# Designing a minibinder against a winged helix protein

The surface covered by this binder runs across the helices of a winged helix DNA-binding protein from Clostridium botulinum and onto its neighbouring strands, mixing nonpolar patches with charged side chains.

Target: MESHIFLKDIAKGLNNISWDILSMLKANEKLSYGNIKDKLNISQNKVSKELARLEGALLIDSKRDEVDARVYVFTLTENGFKILDNK

Starting binder, 78 residues: QRLRELIAGAFDSEEEKRIFKEAMAKVLEEYGIDFEFEEDKDGGPPFIFSIKFKEPVRDEGLLKKIRLSFYEILREMD

Computed backbone of the complex, before any changes:
Amino acid sequence: MESHIFLKDIAKGLNNISWDILSMLKANEKLSYGNIKDKLNISQNKVSKELARLEGALLIDSKRDEVDARVYVFTLTENGFKILDNK
Amino acid sequence: QRLRELIAGAFDSEEEKRIFKEAMAKVLEEYGIDFEFEEDKDGGPPFIFSIKFKEPVRDEGLLKKIRLSFYEILREMD
Repeated sequence: MESHIFLKDIAKGLNNISWDILSMLKANEKLSYGNIKDKLNISQNKVSKELARLEGALLIDSKRDEVDARVYVFTLTENGFKILDNK
Repeated sequence: QRLRELIAGAFDSEEEKRIFKEAMAKVLEEYGIDFEFEEDKDGGPPFIFSIKFKEPVRDEGLLKKIRLSFYEILREMD
């Protein structure tokens, strides 16, 4: 379990897009890359960069969809939930 | 295990991509991890490249450190 100080430092490196993605995943449990992109209405490069940021920060996990392995699916981690609660 | 998913992102320029790849390669080499950068050729999401580990990284603590290195590098490039 990550400390409050660790999550507070992580939060400093997040931007509005990062927070929007986290909020979407809290509300929708699990979303595909396409789902997130469509909700954000921003460039593909920005979506991909922010997802990489969140995955690196240990706030989301990704996996390939069980039915269509070309599709990535994203979920919040325990820290993802905690950082939203503490913002 | 193969982890294309460890790196996700299309960079706005080849210079940004090069900077990230060089920084990440240094981190992985310091950990003694054999890896390759791999283009996404199989029709996956719009990720430009990924990192393929030659041997599975089974140490969960090490995997967390690798992921946090991604975050820190991206944060520094901003």

Every structure and verdict on binding here is a computed prediction, untested by experiment. Each design edits the template, meaning the best binder so far, and is compared with it.

Initially, the binder's second helix lies against the target, with L68, Y71 and L74 providing packing and R67, R75 and D78 forming salt bridges. Binder loops reach target Y33, N45 and Y72.

## Design 1: G9P and G44Y

Problem: What follows when G9P and G44Y replace two loop glycines?

Solution: Predicted binding is much weaker. P9 settles against target S48, K49 and A52, and Y44 reaches target Y33, but binder Y71 loses its hydrogen bonds to the target backbone. These contacts alone do not explain so large a fall.

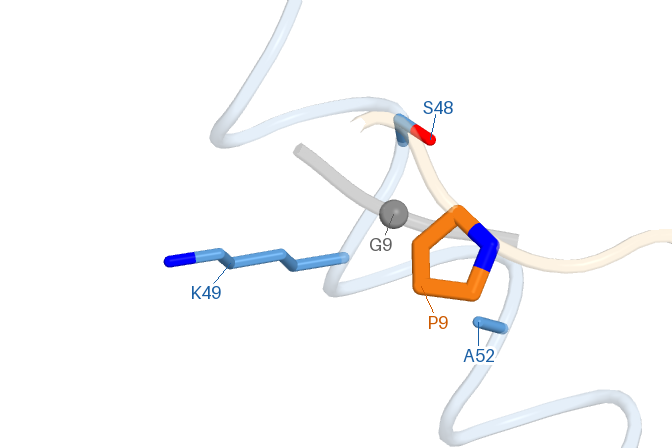
G9P beside target S48, K49 and A52, with the old side chain gray, the new orange and target residues blue. Only one of the repeated predictions is pictured each time, with dashes for its possible hydrogen bonds; the text counts only contacts that most of the models share.

## Design 2: I7P and G9P

Problem: What if G9P comes with I7P, in the first strand?

Solution: This is a poorer predicted binder. Position 7 makes no lasting contact either way, and P9 packs as before. The salt bridges from binder E5 to target R64 and binder R67 to target D61 disappear. Proline lacks a backbone NH and may distort the strand.

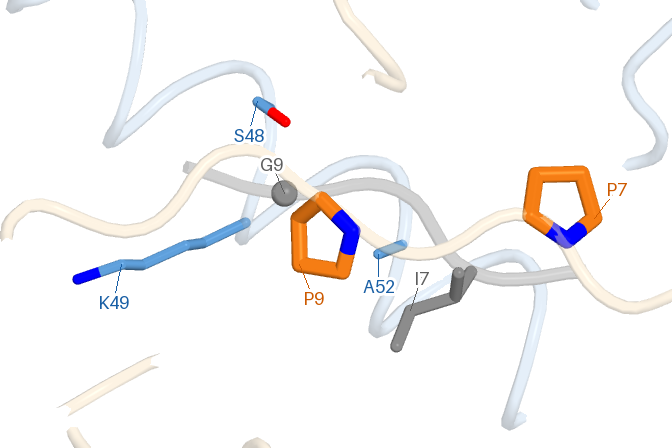
G9P and I7P, with target S48, K49 and A52.

## Design 3: G9P and L63A

Problem: How does G9P fare alongside L63A, in the second helix?

Solution: Predicted affinity increases, and this becomes the template. P9 rests on target S48, K49 and A52, where glycine made little contact, and binder D12 pairs with target K49. Position 63 stays off the interface. Proline may stiffen the loop usefully, but its three pairings show that the accompanying edit matters.

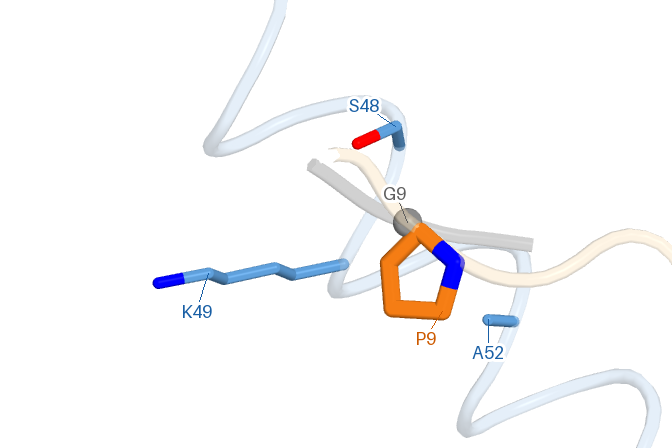
G9P against target S48, K49 and A52.

## Design 4: P9H and L74Q

Problem: What do the more polar residues of P9H and L74Q bring?

Solution: The design is far less likely to bind, by the model, which cannot place it reliably. P9 and L74 both covered target A52, whose methyl group probably prefers nonpolar neighbours.

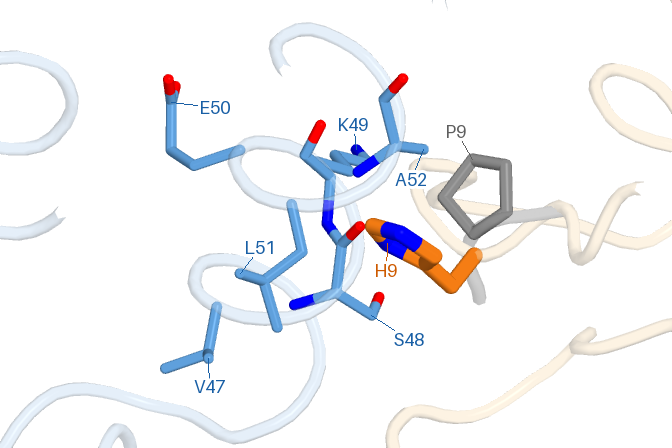
P9H laid onto the template's pose, near target S48, K49 and A52.

## Design 5: I7N and F47L

Problem: How do two strand edits, I7N and F47L, affect the binder?

Solution: It is predicted to bind much worse. N7 still meets target Y72, as isoleucine did, and position 47 has no stable contact before or after. Binder L6 leaves target E55. So little changes at the interface that the cause may lie in the binder's own sheet.

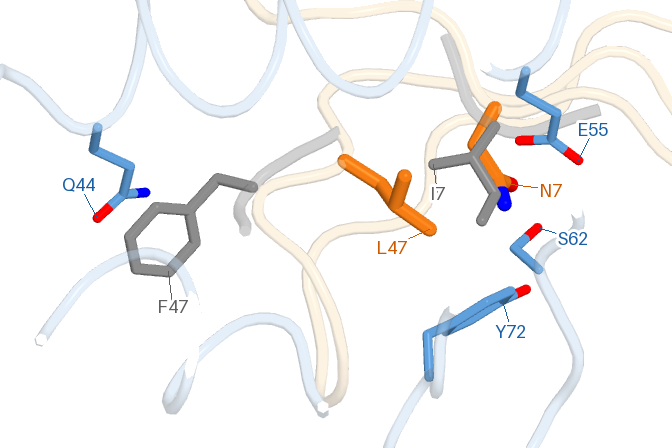
I7N and F47L, with target Q44, E55, S62 and Y72.

## Design 6: I7M and D78Y

Problem: What happens with I7M and, at the chain's end, D78Y?

Solution: Predicted affinity decreases sharply. M7 adds target F74 to its contact with Y72. Y78 lies along target K49 and R53 but gives up aspartate's salt bridge to R53. Extra packing may be poor compensation for that charge.

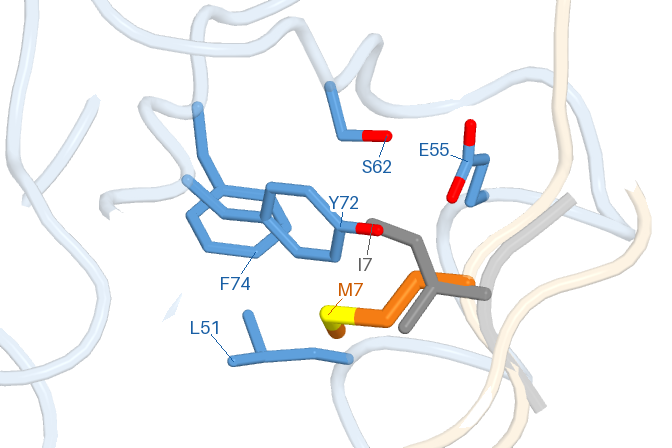
I7M near target Y72 and F74.

## Design 7: Y71N and D78R

Problem: Y71N shortens a helix side chain and D78R reverses a charge; what results?

Solution: Predicted binding is far weaker, with no dependable docking. Asparagine probably cannot span target I10, R53, G56 and A57 as tyrosine did, and R78 would face a like charge in target R53.

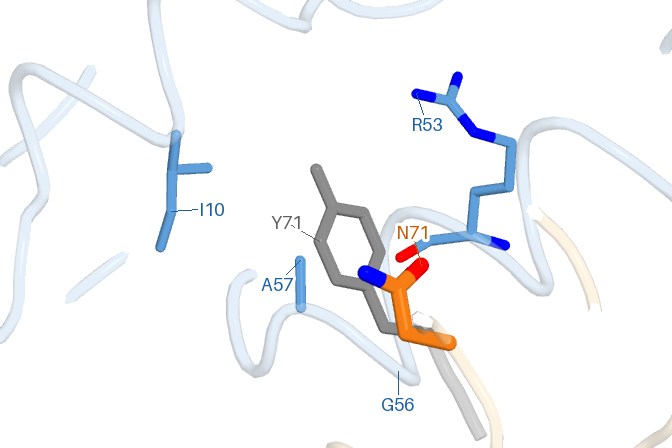
Y71N with target I10, R53, G56 and A57.

## Design 8: A10E and F11N

Problem: How does the loop after P9 respond to A10E and F11N?

Solution: The design is less likely to bind, by the model. E10 still touches target N45 but lacks alanine's backbone hydrogen bond to target S48. N11 loses phenylalanine's faint contact with N45. The polar pair may shift the loop.

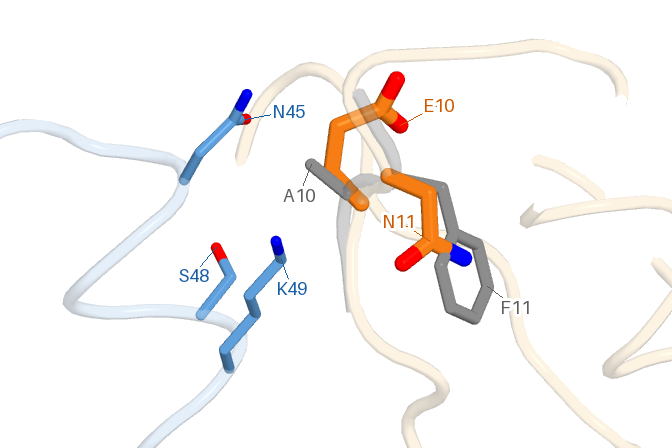
A10E and F11N near target N45, S48 and K49.

## Design 9: F47I and D78N

Problem: What comes of F47I together with D78N?

Solution: This is a much poorer predicted binder. Position 47 remains without a lasting contact. N78, similar in size to aspartate but neutral, loses the bridge to target R53 and only grazes target K49. Charge plausibly matters here, though F47I could also disturb the fold.

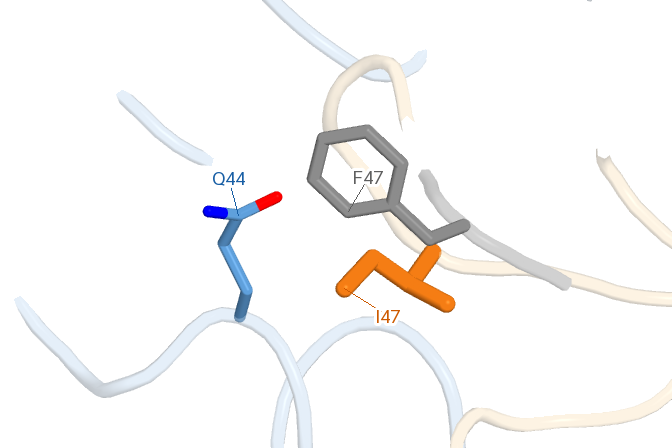
F47I with target Q44.

## Design 10: L68Y and L74K

Problem: What if L68Y and L74K replace two helix leucines?

Solution: Predicted affinity drops steeply, and the binder's placement becomes uncertain. Tyrosine may crowd the spot L68 filled against target F6 and L58. Lysine would put positive charge beside target R53, where L74 packed.

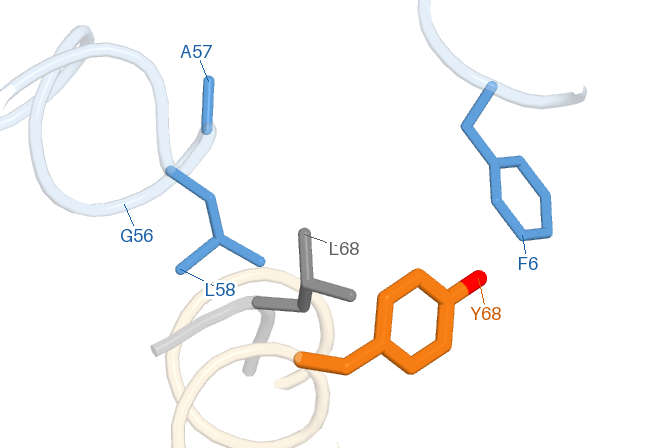
L68Y with target F6, G56, A57 and L58.

## Design 11: E5Q and F11H

Problem: How do the similarly sized replacements E5Q and F11H fare?

Solution: The design is predicted to bind far worse. Q5 merely brushes target R64 and nearby residues, where glutamate formed a salt bridge. H11, like phenylalanine, skims target N45. The lost charge pair is a plausible cause.

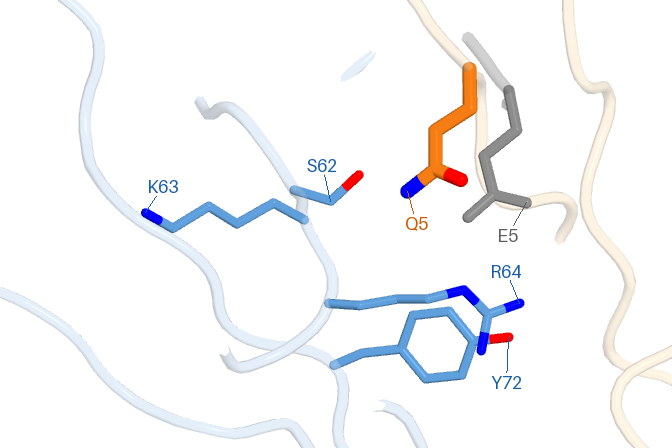
E5Q near target S62, K63, R64 and Y72.

## Design 12: P9A and R67F

Problem: What is the effect of P9A in the loop with R67F in the helix?

Solution: Predicted binding is much weaker, and no trustworthy complex emerges. R67 bonded to the backbone of target E55 and I60 and paired with target D61; phenylalanine can do neither. Alanine also gives up proline's rigidity.

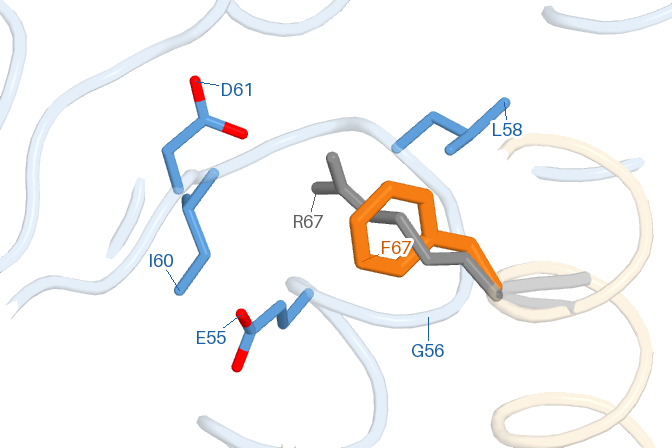
R67F laid onto the template's pose, near target E55, I60 and D61.

## Design 13: G44Y and S50V

Problem: What does G44Y do in this template, accompanied by S50V?

Solution: Predicted binding is stronger, and both edits are carried forward. Glycine only grazed target R70, whereas Y44 lightly touches target Y33, R70 and Y72. V50 newly skims target Y72. These contacts are thin, so valine's preference for strands may contribute. Design 1 shows that G44Y depends on context.

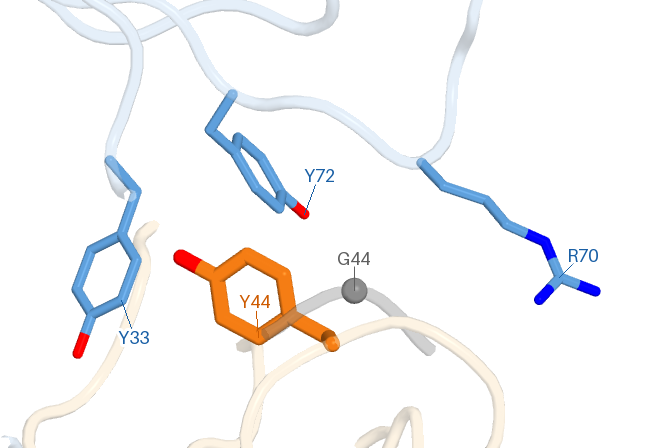
G44Y near target Y33, R70 and Y72.

## Design 14: P9K and P45G

Problem: What happens when P9K and P45G exchange two loop prolines?

Solution: Binding is much less likely, by the model. K9 keeps target A52 but loses target K49, which may repel it. G45 gives up packing against target Y33. Both loops probably become more flexible.

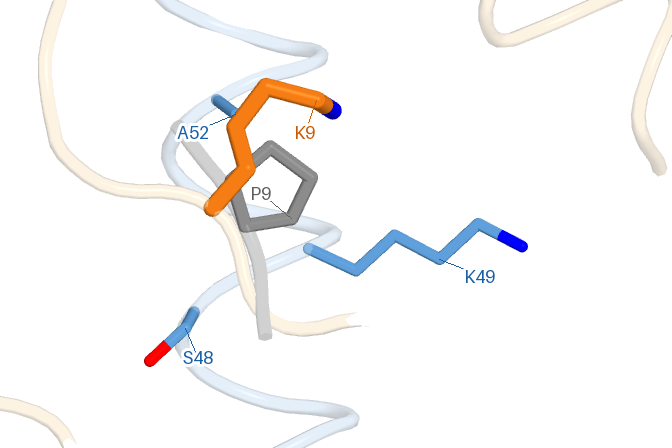
P9K beside target S48, K49 and A52.

## Design 15: F70M and E72L

Problem: How does the second helix take F70M and E72L?

Solution: This is a better predicted binder and the new template. M70 keeps target A52 but releases G56, while position 72 stays out of contact. Elsewhere, binder F11 meets target K49, binder D40 pairs with target R64, and binder I48 reaches target Y72. The gain may come from a resettling of the whole binder.

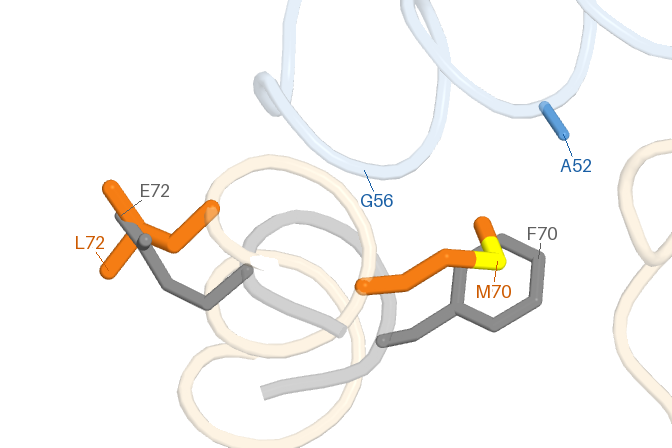
F70M and E72L, with target A52 and G56.

## Design 16: L74M and R75Y

Problem: What do the adjacent helix edits L74M and R75Y change?

Solution: Predicted affinity is about the same, and the template stays. M74 covers target K49, A52 and R53 just as leucine did. Y75 keeps target G13 but loses arginine's bonds to target D9. A new bridge from binder D78 to target K49 may compensate.

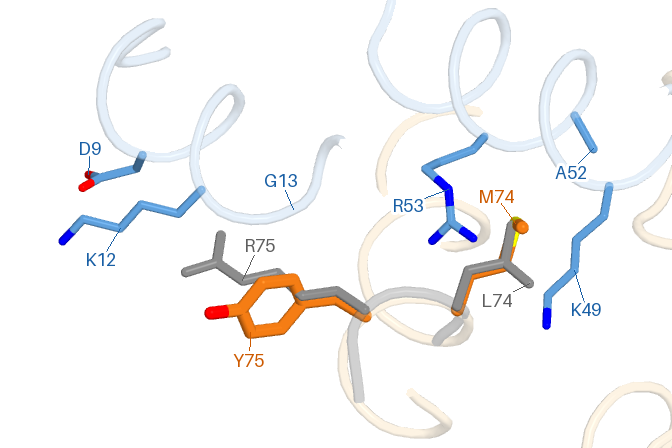
L74M and R75Y, with target D9, G13, K49, A52 and R53.

## Design 17: F47S and I48V

Problem: What if F47S and I48V shrink two side chains in the third strand?

Solution: Predicted affinity decreases. S47 skims target Q44 as phenylalanine did, but V48 loses isoleucine's contacts with target Y33 and Y72. One carbon fewer may leave it short of those rings.

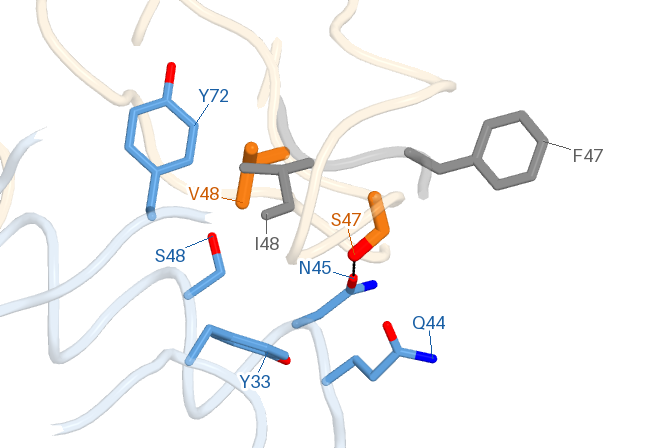
I48V and F47S near target Y33, Q44 and Y72.

## Design 18: A10P and Y44G

Problem: How does A10P combine with Y44G, a return to glycine?

Solution: The pair is predicted to bind much worse. P10 adds target S48 and K49 to its contact with N45, but binder D12 loses its hydrogen bond to N45. Y44 had come to lie against target R70 and V71, with a backbone hydrogen bond to R70. Glycine keeps none of this, probably loosening that edge.

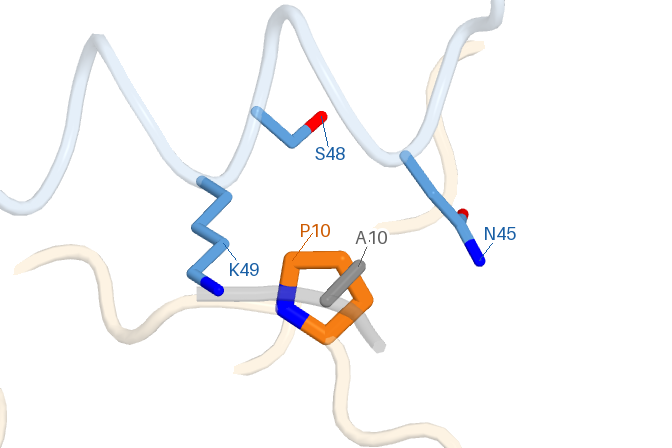
A10P beside target N45, S48 and K49.

## Design 19: I7H and R75K

Problem: What results from I7H with the charge-preserving R75K?

Solution: Predicted binding is weaker. H7 keeps target Y72 but loses F74, and K75 loses target D9 and G13. Since design 16 tolerated losing the D9 bridge, reduced packing may matter more.

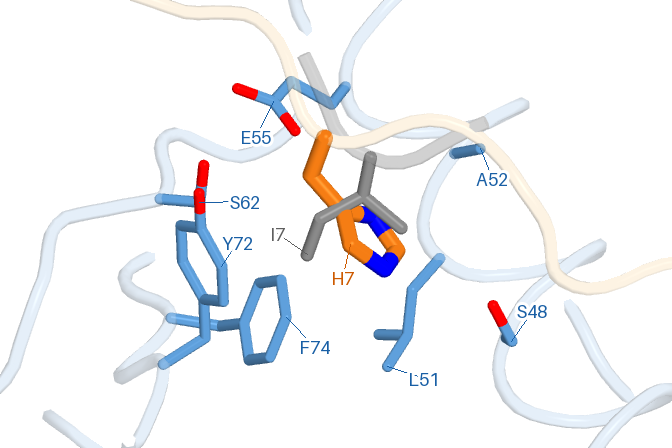
I7H near target Y72 and F74.

## The final template

The best overall is design 15, carrying G9P, G44Y, S50V, L63A, F70M and E72L. Its modelled interface is confident, and its predicted binding is far stronger than the starting binder's.

Final binder: QRLRELIAPAFDSEEEKRIFKEAMAKVLEEYGIDFEFEEDKDGYPPFIFVIKFKEPVRDEGLAKKIRLSMYLILREMD

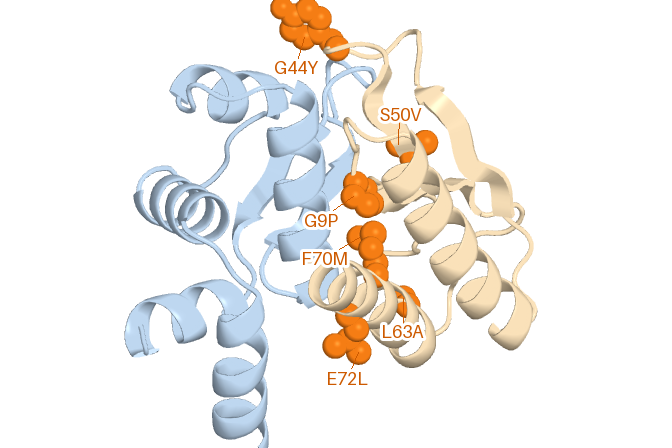
The final complex, target pale blue and binder pale orange, with side chains that differ from the start as orange spheres.

## What the predictions favor

Edits came in pairs, so preferences at single positions are inferences.

On the binder's helix, the predictions favor L68 against target F6 and L58, a large aromatic Y71 across target I10, G56 and A57, and leucine or methionine at 74 over target A52. Methionine suits position 70. Around this core they favor complementary charges: binder E5 at target R64, binder R67 near target E55 and D61, and binder D78 at target R53. Position 75 is more negotiable.

In the strands and loops, they favor P9 over target A52, isoleucines at 7 and 48 against the target's aromatic rings, P45 at target Y33 and, in the later templates, Y44 at target R70.

They disfavor polar residues in the nonpolar core, positive charge facing target K49 or R53, removal of the acids at 5 and 78, and proline at 7. Added contacts alone do not ensure stronger predicted binding.